The nanobody described here covered one face of a small bacterial protein of the quercetin dioxygenase-like cupin family, a family built on a β-barrel fold. In the starting model, that face combined the target's strand residues Gly63, Ile65, Val85, Gln87, Thr95, Arg97 and Trp113 with a loop running from Pro115 to Ala117. It was therefore largely nonpolar and aromatic, with a positive charge at Arg97 and polar groups along the loop. Every structure and every statement about binding below was computed from predicted models; nothing was measured in the laboratory.

Target sequence: MTTISSIPRIMVAAMGALCILQAAPAASQVKHGVIPHAPLLKTLLPGTANVEVAVYETEYAPGAINPRHLHPAAVTFYVVSGTGVWQEEGKPAVTLRAGDSLYVPAGTIHSHWNPSATKPLRFLEFIVAEKGKGRSIPDPIKK

Starting nanobody sequence: DVQLVESGGGLVQPGGSLRLSCAASESISSTIFMAWYRQGPGEQRELVAVIMDNGELDYADSVKGRFTISRDNAKNMVYLLMSNLRPEDTAVYYCNRMPLGPWGQGTQVTVSS

A model of the two together, with the target as the first chain:
Amino acid sequence: MTTISSIPRIMVAAMGALCILQAAPAASQVKHGVIPHAPLLKTLLPGTANVEVAVYETEYAPGAINPRHLHPAAVTFYVVSGTGVWQEEGKPAVTLRAGDSLYVPAGTIHSHWNPSATKPLRFLEFIVAEKGKGRSIPDPIKK
Amino acid sequence: DVQLVESGGGLVQPGGSLRLSCAASESISSTIFMAWYRQGPGEQRELVAVIMDNGELDYADSVKGRFTISRDNAKNMVYLLMSNLRPEDTAVYYCNRMPLGPWGQGTQVTVSS
């Protein structure tokens, strides 16, 4: 099977490069928001064995989106600056501006994004969760 | 579901103008964000212009002063008027109903001498 090495290898390389240029980038590629920052605060909740309180600050570049996802624990969002839009599955979108907050119950499938072309969106996430639980699940629950 | 169809792209010389159109299959509310994105070769789609939910217009710095987004709700149309085009404006342009509306097919704009 060594007789095919000259033609298929060159053809595959050229076809591969052209296929990448022709096919790949358009379908999925708006800028996604950066998800993990080190927490501003994380501590055990007094009076519990394994419940943590955490606060994160997150910045989304202009146009960035965190698409369909959920949180294992409830999250309270608070917008520090800029404009953000939150949308729970099956409901109208809610626009939040600096000083606005939003409570999202555990397991709620939603998305949020920065609709501005020029300004970053900065927001806080307040999470009370069992120790070791994830902050966000990028893949929605199947079925 | 809203279907979006972009048109108006083409080949144009530097300094030229084009008007892109986006036809929606049904009424679009004035409170819905409507946007134009573009994607150059090998790049992610970038937000170019948006009509905010409160009617304000916002533009990427690279196009501010040269591009104008507008909408005609009676015709279910969104437009992008592009003037003083530059080679770096070469891209496929997409209309989108933010945040998770369907993408249109895109329209190619090529700025070349």
């Amino acid at each position: 099977m060594t007789t095919i090495s000259s033609i298929p290898r060159i053809m595959v390389a050229a076809m591969g490069a052209l296929c990448i240029l022709q096919a790949a980038p358009a379908a999925s590629q708006v800028k996604h928001g950066v998800i993990p920052h080190a927490p501003l605060l994380k501590t055990l909740l007094p009076g519990t064995a394994n419940v943590e309180v955490a606060v994160y600050e997150t910045e989304y570049a202009p146009g960035a989106i965190n698409p369909r996802h959920l949180h294992p624990a409830a999250v309270t969002f608070y917008v520090v600056s800029g404009t953000g839009v939150w949308q729970e599955e099956g409901k109208p979108a809610v626009t939040l501006r600096a000083g606005d907050s939003l409570y999202v119950p555990a397991g709620t499938i939603h998305s949020h994004w920065n609709p501005s072309a020029t300004k970053p969106l900065r927001f806080l996430e307040f999470i009370v969760a069992e120790k070791g639980k994830g902050r966000s699940i990028p893949d929605p629950i199947k079925k | 579901d809203v279907q979006l169809v972009e048109s108006g792209g083409g080949l144009v010389q530097p300094g030229g103008s084009l008007r892109l159109s986006c036809a929606a299959s049904e009424s679009i509310s004035s409170t819905i964000f409507m946007a134009w994105y573009r994607q150059g070769p090998g790049e992610q789609r970038e937000l170019v212009a948006v009509i905010m939910d409160n009617g304000e217009l916002d533009y990427a710095d690279s196009v501010k002063g040269r591009f104008t987004i507008s909408r005609d709700n009676a015709k279910n149309m969104v437009y992008l008027l592009m003037s003083n085009l530059r080679p770096e404006d070469t891209a496929v342009y997409y209309c989108n109903r933010m945040p998770l509306g369907p993408w249109g097919q895109g329209t190619q704009v090529t700025v070349s001498s």

Residues were numbered sequentially along each chain, not by an antibody scheme. The binder's Phe33 lay in CDR1, residues 50 to 59 in and around CDR2, and residues 98 to 100 in CDR3. Each variant was built on the parent sequence, meaning the best design up to that point.

The first variant changed Asp53 to Thr in CDR2. Binding after this change was predicted to be weaker. In the parent sequence, the binder's Asp53 hydrogen-bonded to the target's Thr95 and formed a salt bridge with its Arg97. The variant gave no reliable placement, so its new contacts could not be read. Threonine carries no charge, and the loss of the partner for Arg97 probably mattered. The parent sequence was kept.

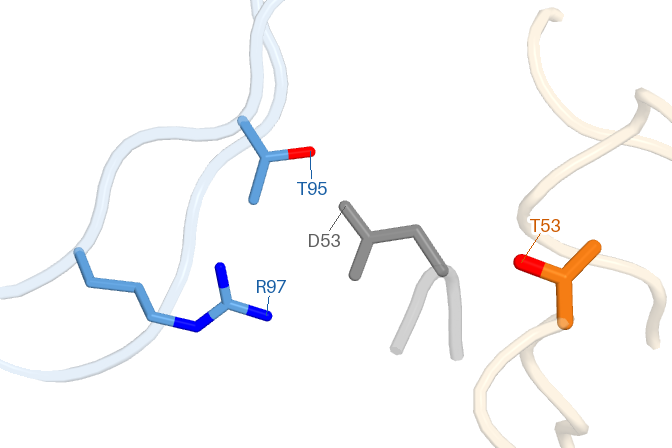
Close-up of Asp53 to Thr, with the old side chain in gray, the new one in orange and the target's Thr95 and Arg97 in blue. Throughout, dashed lines are the polar contacts of just the one model drawn; the text counts only contacts that most of the models share.

The same position was then changed from Asp53 to Ala. For this binder, the change was predicted to hinder binding. Alanine can neither pair with the target's Arg97 nor hydrogen-bond through its side chain to Thr95, which would fit the result, although again the model did not settle on a dependable pose. The parent sequence stood.

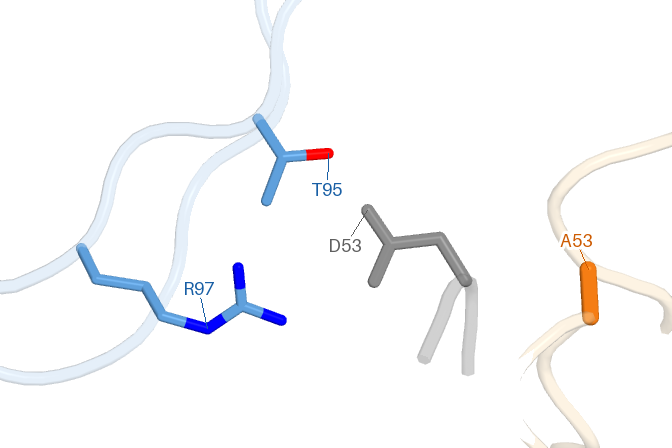
Close-up of Asp53 to Ala beside the target's Thr95 and Arg97.

The next variant changed Pro99 to Ser in CDR3. It was predicted to bind the target less tightly than the parent sequence. Pro99 had rested against the target's Gln87 and Trp113. Serine is smaller and more polar, and so was probably a poorer neighbor for the tryptophan, but the variant's own contacts were too uncertain to confirm this. The change was not carried forward.

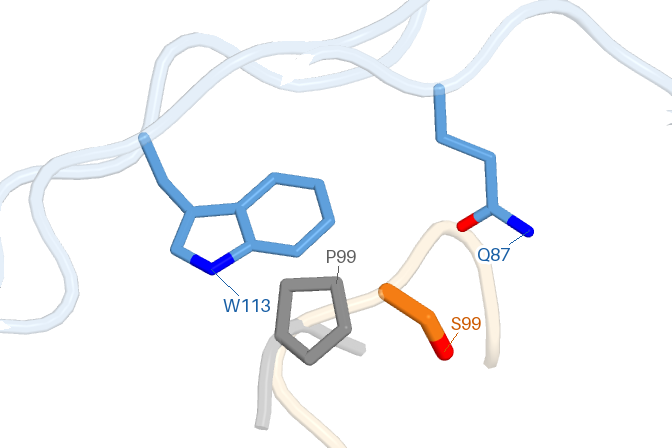
Close-up of Pro99 to Ser near the target's Gln87 and Trp113.

Two changes were then made together: Asn54 to Tyr in CDR2 and Pro99 to Arg in CDR3. Against the target, this double variant was predicted to perform worse than the parent sequence. Asn54 had only grazed the target's Arg97, whereas Pro99 held the contact with Gln87 and Trp113. Arginine would place a charge where a compact nonpolar residue had been, a plausible cost, but the two effects could not be separated. The parent sequence was unchanged.

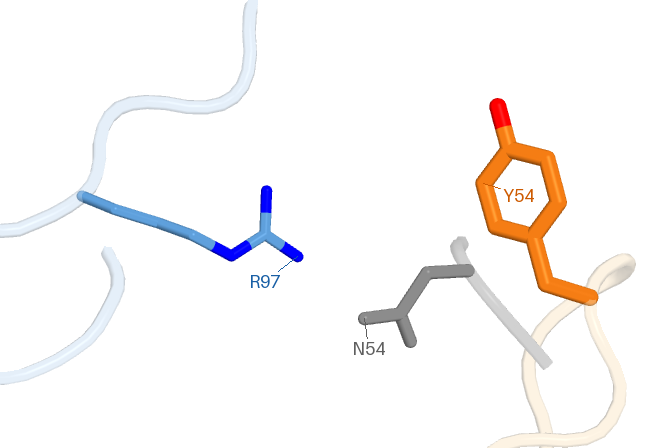
Close-up of Asn54 to Tyr, one of the two changes, near the target's Arg97.

A change of Met52 to Tyr in CDR2 followed. Predicted binding was weaker. Met52 had lain against the target's Pro115. The larger, more rigid tyrosine ring may have fitted poorly in the same space, though no trustworthy pose was available to show it. Met52 was retained.

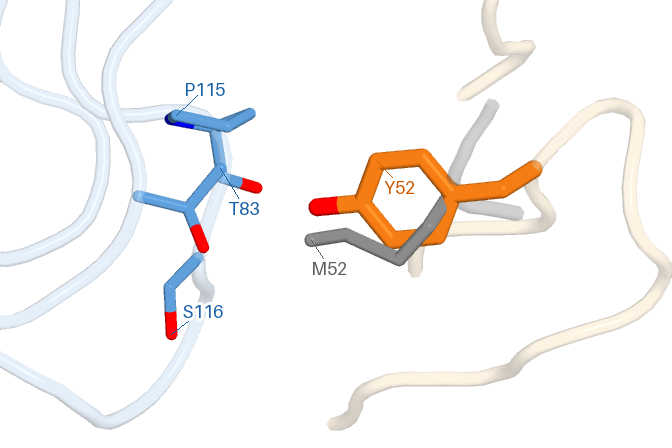
Close-up of Met52 to Tyr near the target's Pro115 and Ser116.

The next variant paired Asp53 to Phe with Asp58 to Asn, both in CDR2. For this binder, the pair was predicted to hinder binding. Asp53 had engaged the target's Thr95 and Arg97, while Asp58 had hydrogen-bonded to Ser116 and to the backbone of Ala117. Both changes removed a negative charge, and the first lost the partner for Arg97. That agreed with the two earlier variants at position 53, but the share due to Asn58 remained unknown. Neither change was kept.

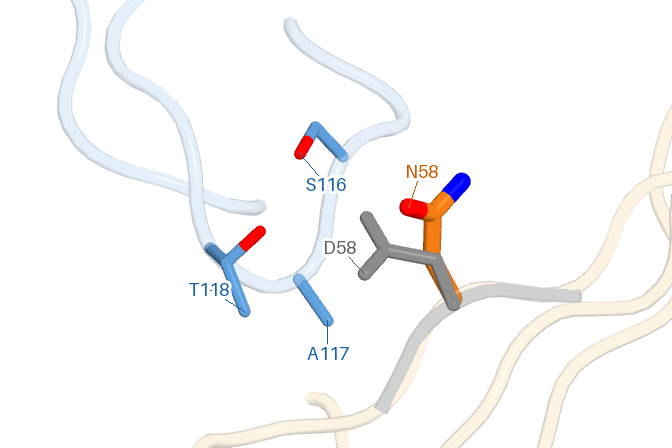
Close-up of Asp58 to Asn, one of the two changes, near the target's Ser116 and Ala117.

In CDR3, Met98 was changed to Pro. This variant was predicted to bind the target far more tightly than the parent sequence. Met98 had touched the target's Trp113 and Pro115; Pro98 kept only the tryptophan. The whole pose shifted, however. The binder's Phe33 now also reached Trp113, and its Tyr37 gained a hydrogen bond to the backbone of Gly63, while contacts from Arg45 and Met52 were lost. The gain therefore probably came from the resettled interface more than from the proline's own contact. Pro98 became part of the parent sequence.

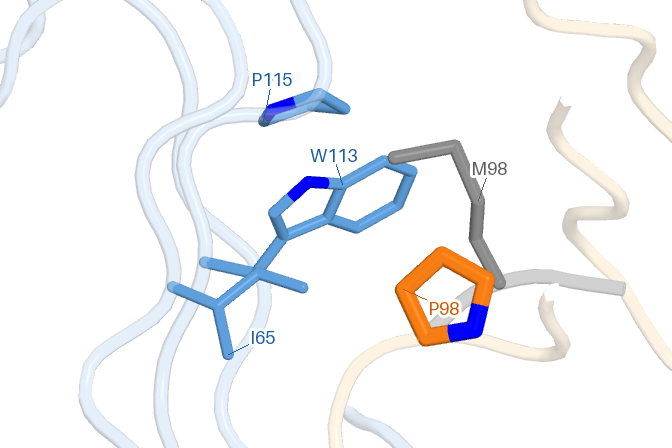
Close-up of Met98 to Pro near the target's Ile65, Trp113 and Pro115.

Phe33 to Gln and Pro98 to Asn were then tried together. Against the target, the double variant was predicted to perform far worse than the parent sequence. Phe33 had sat against the target's Val85 and Trp113, and Pro98 against Trp113. Both replacements were polar, which probably suited this nonpolar patch badly, but the separate contributions were not resolved. The parent sequence was kept.

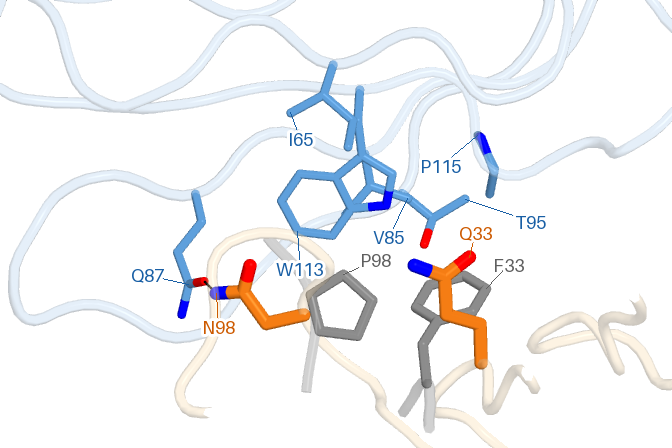
Close-up of Phe33 to Gln and Pro98 to Asn near the target's Val85, Trp113 and Pro115.

Another CDR3 pair followed: Pro99 to Trp and Leu100 to Ser. Binding was predicted to be far weaker. In the shifted pose, Pro99 touched the target's Val85, Gln87, Ser111 and His112, and its backbone hydrogen-bonded to Ser111. Leu100 covered Arg68, Gln87, His110 and Ser111. The variant made one side chain much larger and the other much smaller, so a loss of fit seemed likely, without showing which change cost more. Neither was carried forward.

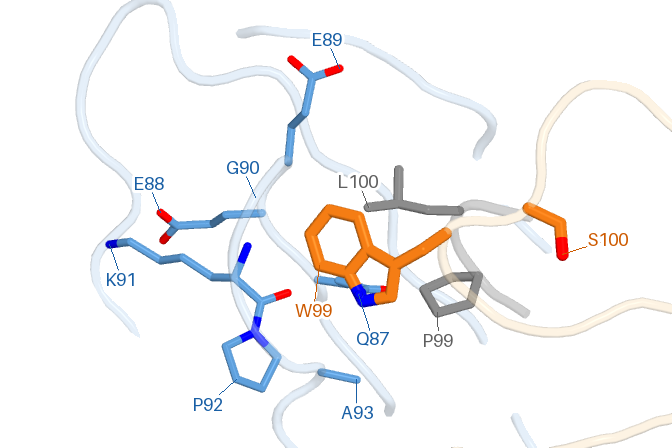
Close-up of Pro99 to Trp and Leu100 to Ser near the target's Gln87 and Glu89.

Asp58 was next changed to Ser. For this binder, the change was predicted to be close to neutral. Asp58 had hydrogen-bonded to the backbone of the target's Ala117; Ser58 made only slight contact with Pro115 and Ala117. Elsewhere, the binder's Leu100 picked up a contact with Glu89, which may have offset the loss. With no clear advantage, the parent sequence retained Asp58.

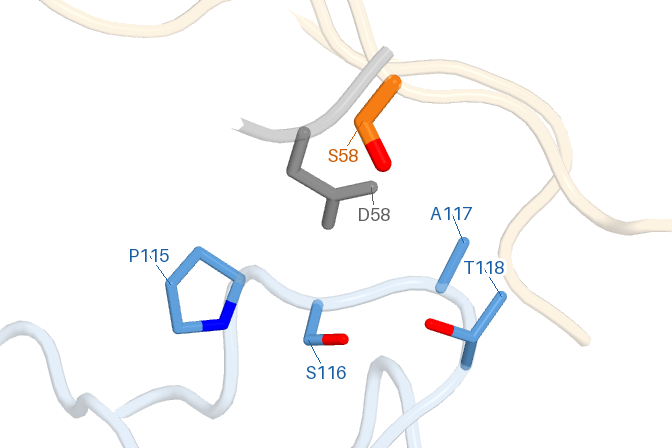
Close-up of Asp58 to Ser near the target's Pro115, Ser116 and Ala117.

Leu100 was then changed to Met. The variant was predicted to bind the target more tightly than the parent sequence. The leucine had touched the target's Arg68, Gln87, His110 and Ser111; the methionine kept all but His110 and added Glu89. Its longer, flexible, still nonpolar side chain probably followed this uneven patch better. Met100 entered the parent sequence.

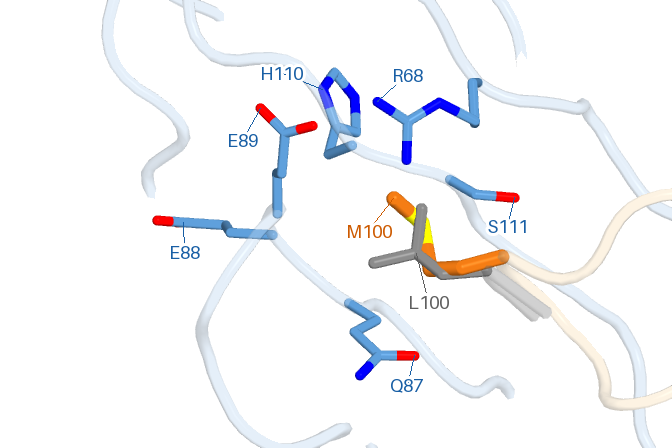
Close-up of Leu100 to Met near the target's Arg68, Gln87, Glu89 and Ser111.

Val50 to Phe and Tyr59 to Trp were introduced together in CDR2. Against the target, this form was predicted to perform far worse than the parent sequence. Val50 had rested on the target's Trp113, while Tyr59 had only skirted Ala117 and Thr118. Both changes added bulk, and crowding was a reasonable suspicion, but no dependable pose showed where it arose. The parent sequence stood.

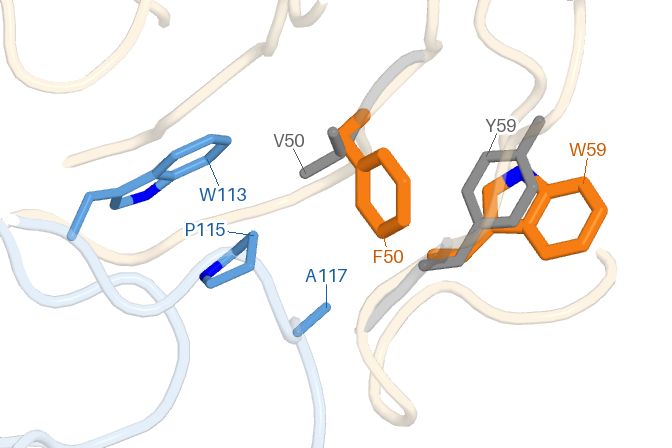
Close-up of Val50 to Phe and Tyr59 to Trp near the target's Trp113 and Ala117.

The next variant combined Phe33 to Leu with Met100 to Asn. Predicted binding was far weaker. Phe33 had contacted the target's Val85 and Trp113, and Met100 had covered Arg68, Gln87, Glu89 and Ser111. The pair removed an aromatic ring at one site and a long nonpolar chain at the other. Either loss could have contributed, and the two were not isolated. Both original residues were kept.

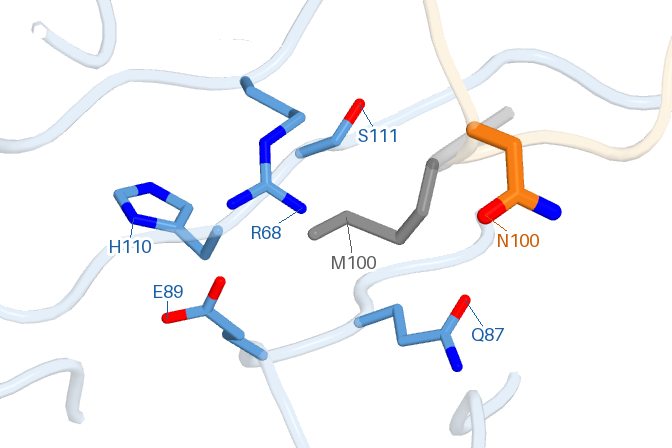
Close-up of Met100 to Asn, one of the two changes, near the target's Arg68, Gln87 and Glu89.

Phe33 to Tyr and Met52 to Arg were also tested as a pair. For this binder, the combination was predicted to help binding. Tyr33 kept the contacts with the target's Val85 and Trp113 and added Pro115. Met52 had made no steady contact, and Arg52 came near Arg97, a like charge that would not be expected to help. The contacts thus offered a reason for Tyr33 but none for Arg52, and neither was tested alone. Both changes joined the parent sequence.

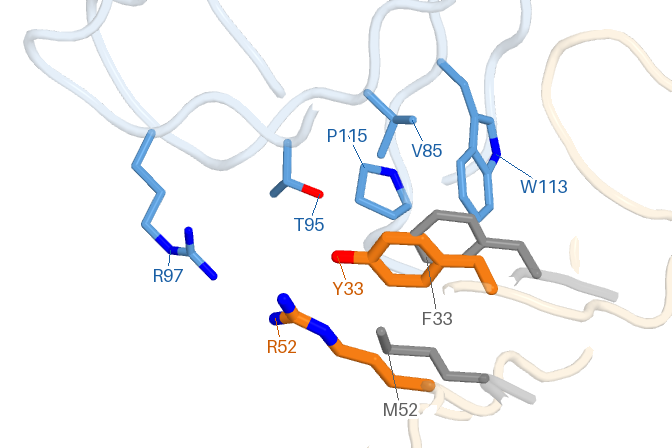
Close-up of Phe33 to Tyr and Met52 to Arg near the target's Val85, Arg97, Trp113 and Pro115.

Tyr33 was then changed to Ser. The variant was predicted to bind the target far less tightly than the parent sequence. Tyr33 had touched the target's Val85, Trp113 and Pro115; Ser33 retained only Trp113, and the pose shifted. The missing aromatic ring was the likely cause, since serine is too small to cover the same surface. Tyr33 was retained.

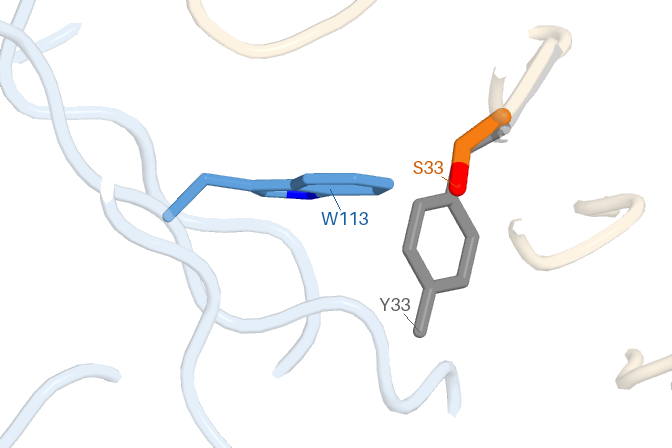
Close-up of Tyr33 to Ser near the target's Trp113.

Asp58 was changed again, this time to Tyr. Against the target, the variant was predicted to perform far worse than the parent sequence. Asp58 had contacted the target's Ala117 and hydrogen-bonded to its backbone. Tyrosine is much larger and probably did not fit beside the loop, although its placement was too uncertain to examine. The parent sequence was kept.

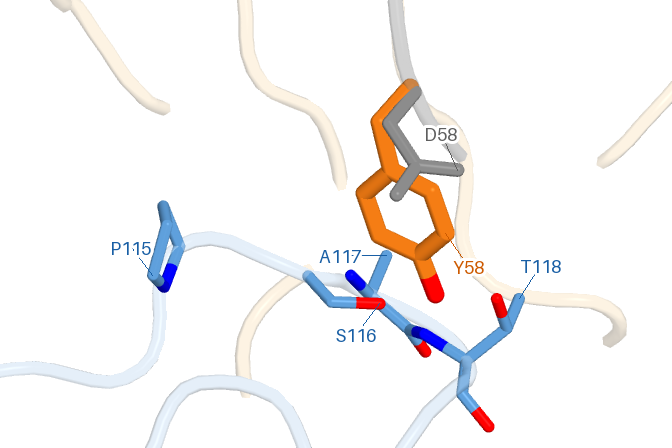
Close-up of Asp58 to Tyr near the target's Ser116 and Ala117.

Finally, Asp58 was changed to Met. Binding was predicted to be weaker. Met58 lay against the target's Ser116 in place of the hydrogen bond to Ala117, and the binder's Pro99 lost its contact with Trp113. A bulky nonpolar side chain was probably a poor exchange for a small polar one here. The change was not adopted.

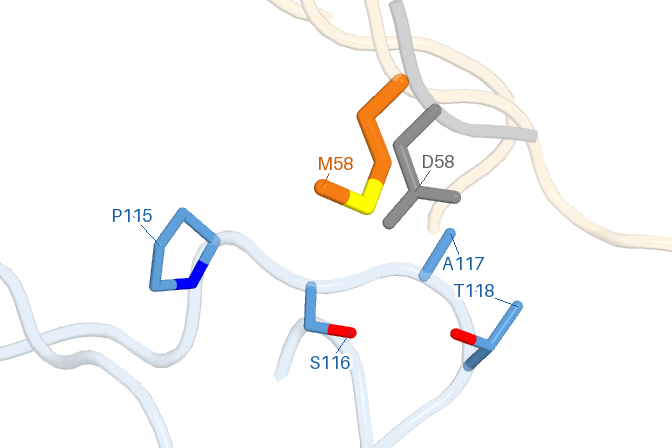
Close-up of Asp58 to Met near the target's Ser116 and Ala117.

The best design overall was thus the parent sequence carrying Tyr33, Arg52, Pro98 and Met100. It was predicted to bind far better than the starting nanobody, with moderate confidence in the modelled interface.

Sequence of the best design: DVQLVESGGGLVQPGGSLRLSCAASESISSTIYMAWYRQGPGEQRELVAVIRDNGELDYADSVKGRFTISRDNAKNMVYLLMSNLRPEDTAVYYCNRPPMGPWGQGTQVTVSS

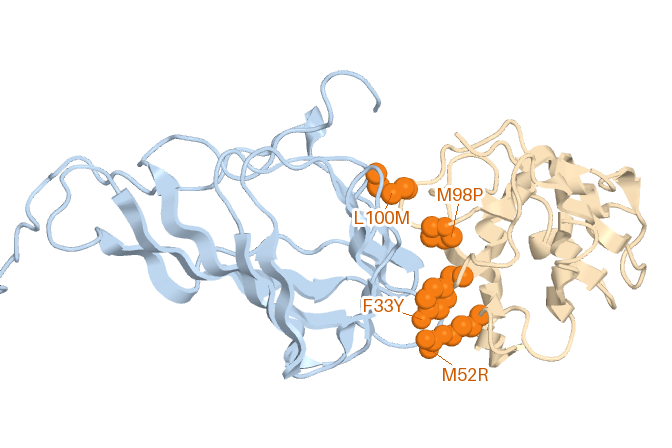
The whole modelled complex, with the target in pale blue, the binder in pale orange and the side chains that differ from the start as orange spheres.

Taken together, the predictions favored a binder that met the target's Trp113 and its neighbors with closely fitted, mostly nonpolar side chains. Position 33 called for an aromatic residue reaching Val85, Trp113 and Pro115: serine alone was costly, and glutamine and leucine failed in pairs. Proline was favored at position 98. At position 99 proline was also the best residue tried; serine was worse alone, while arginine and tryptophan were tested only alongside other changes. Position 100 favored a long, flexible nonpolar chain over Arg68, Gln87, Glu89 and Ser111.

Beside the loop at Ala117, position 58 favored a small polar residue. Aspartate and serine were about equal, whereas methionine and tyrosine were worse. Asp53 appeared to matter opposite Arg97 in the original pose, but it was not retested after the pose shifted and was not a main contact in the last model, so that lesson is less certain. The value of Arg52 also remained open, as did the risk of added bulk at positions 50 and 59. Framework residues Tyr37, Leu47 and Trp103 supported the modelled interface around Gly63, Ile65 and Ala117, but were never varied. For this target, the predictions advised against polar replacements on the tryptophan patch and against large side chains at position 58.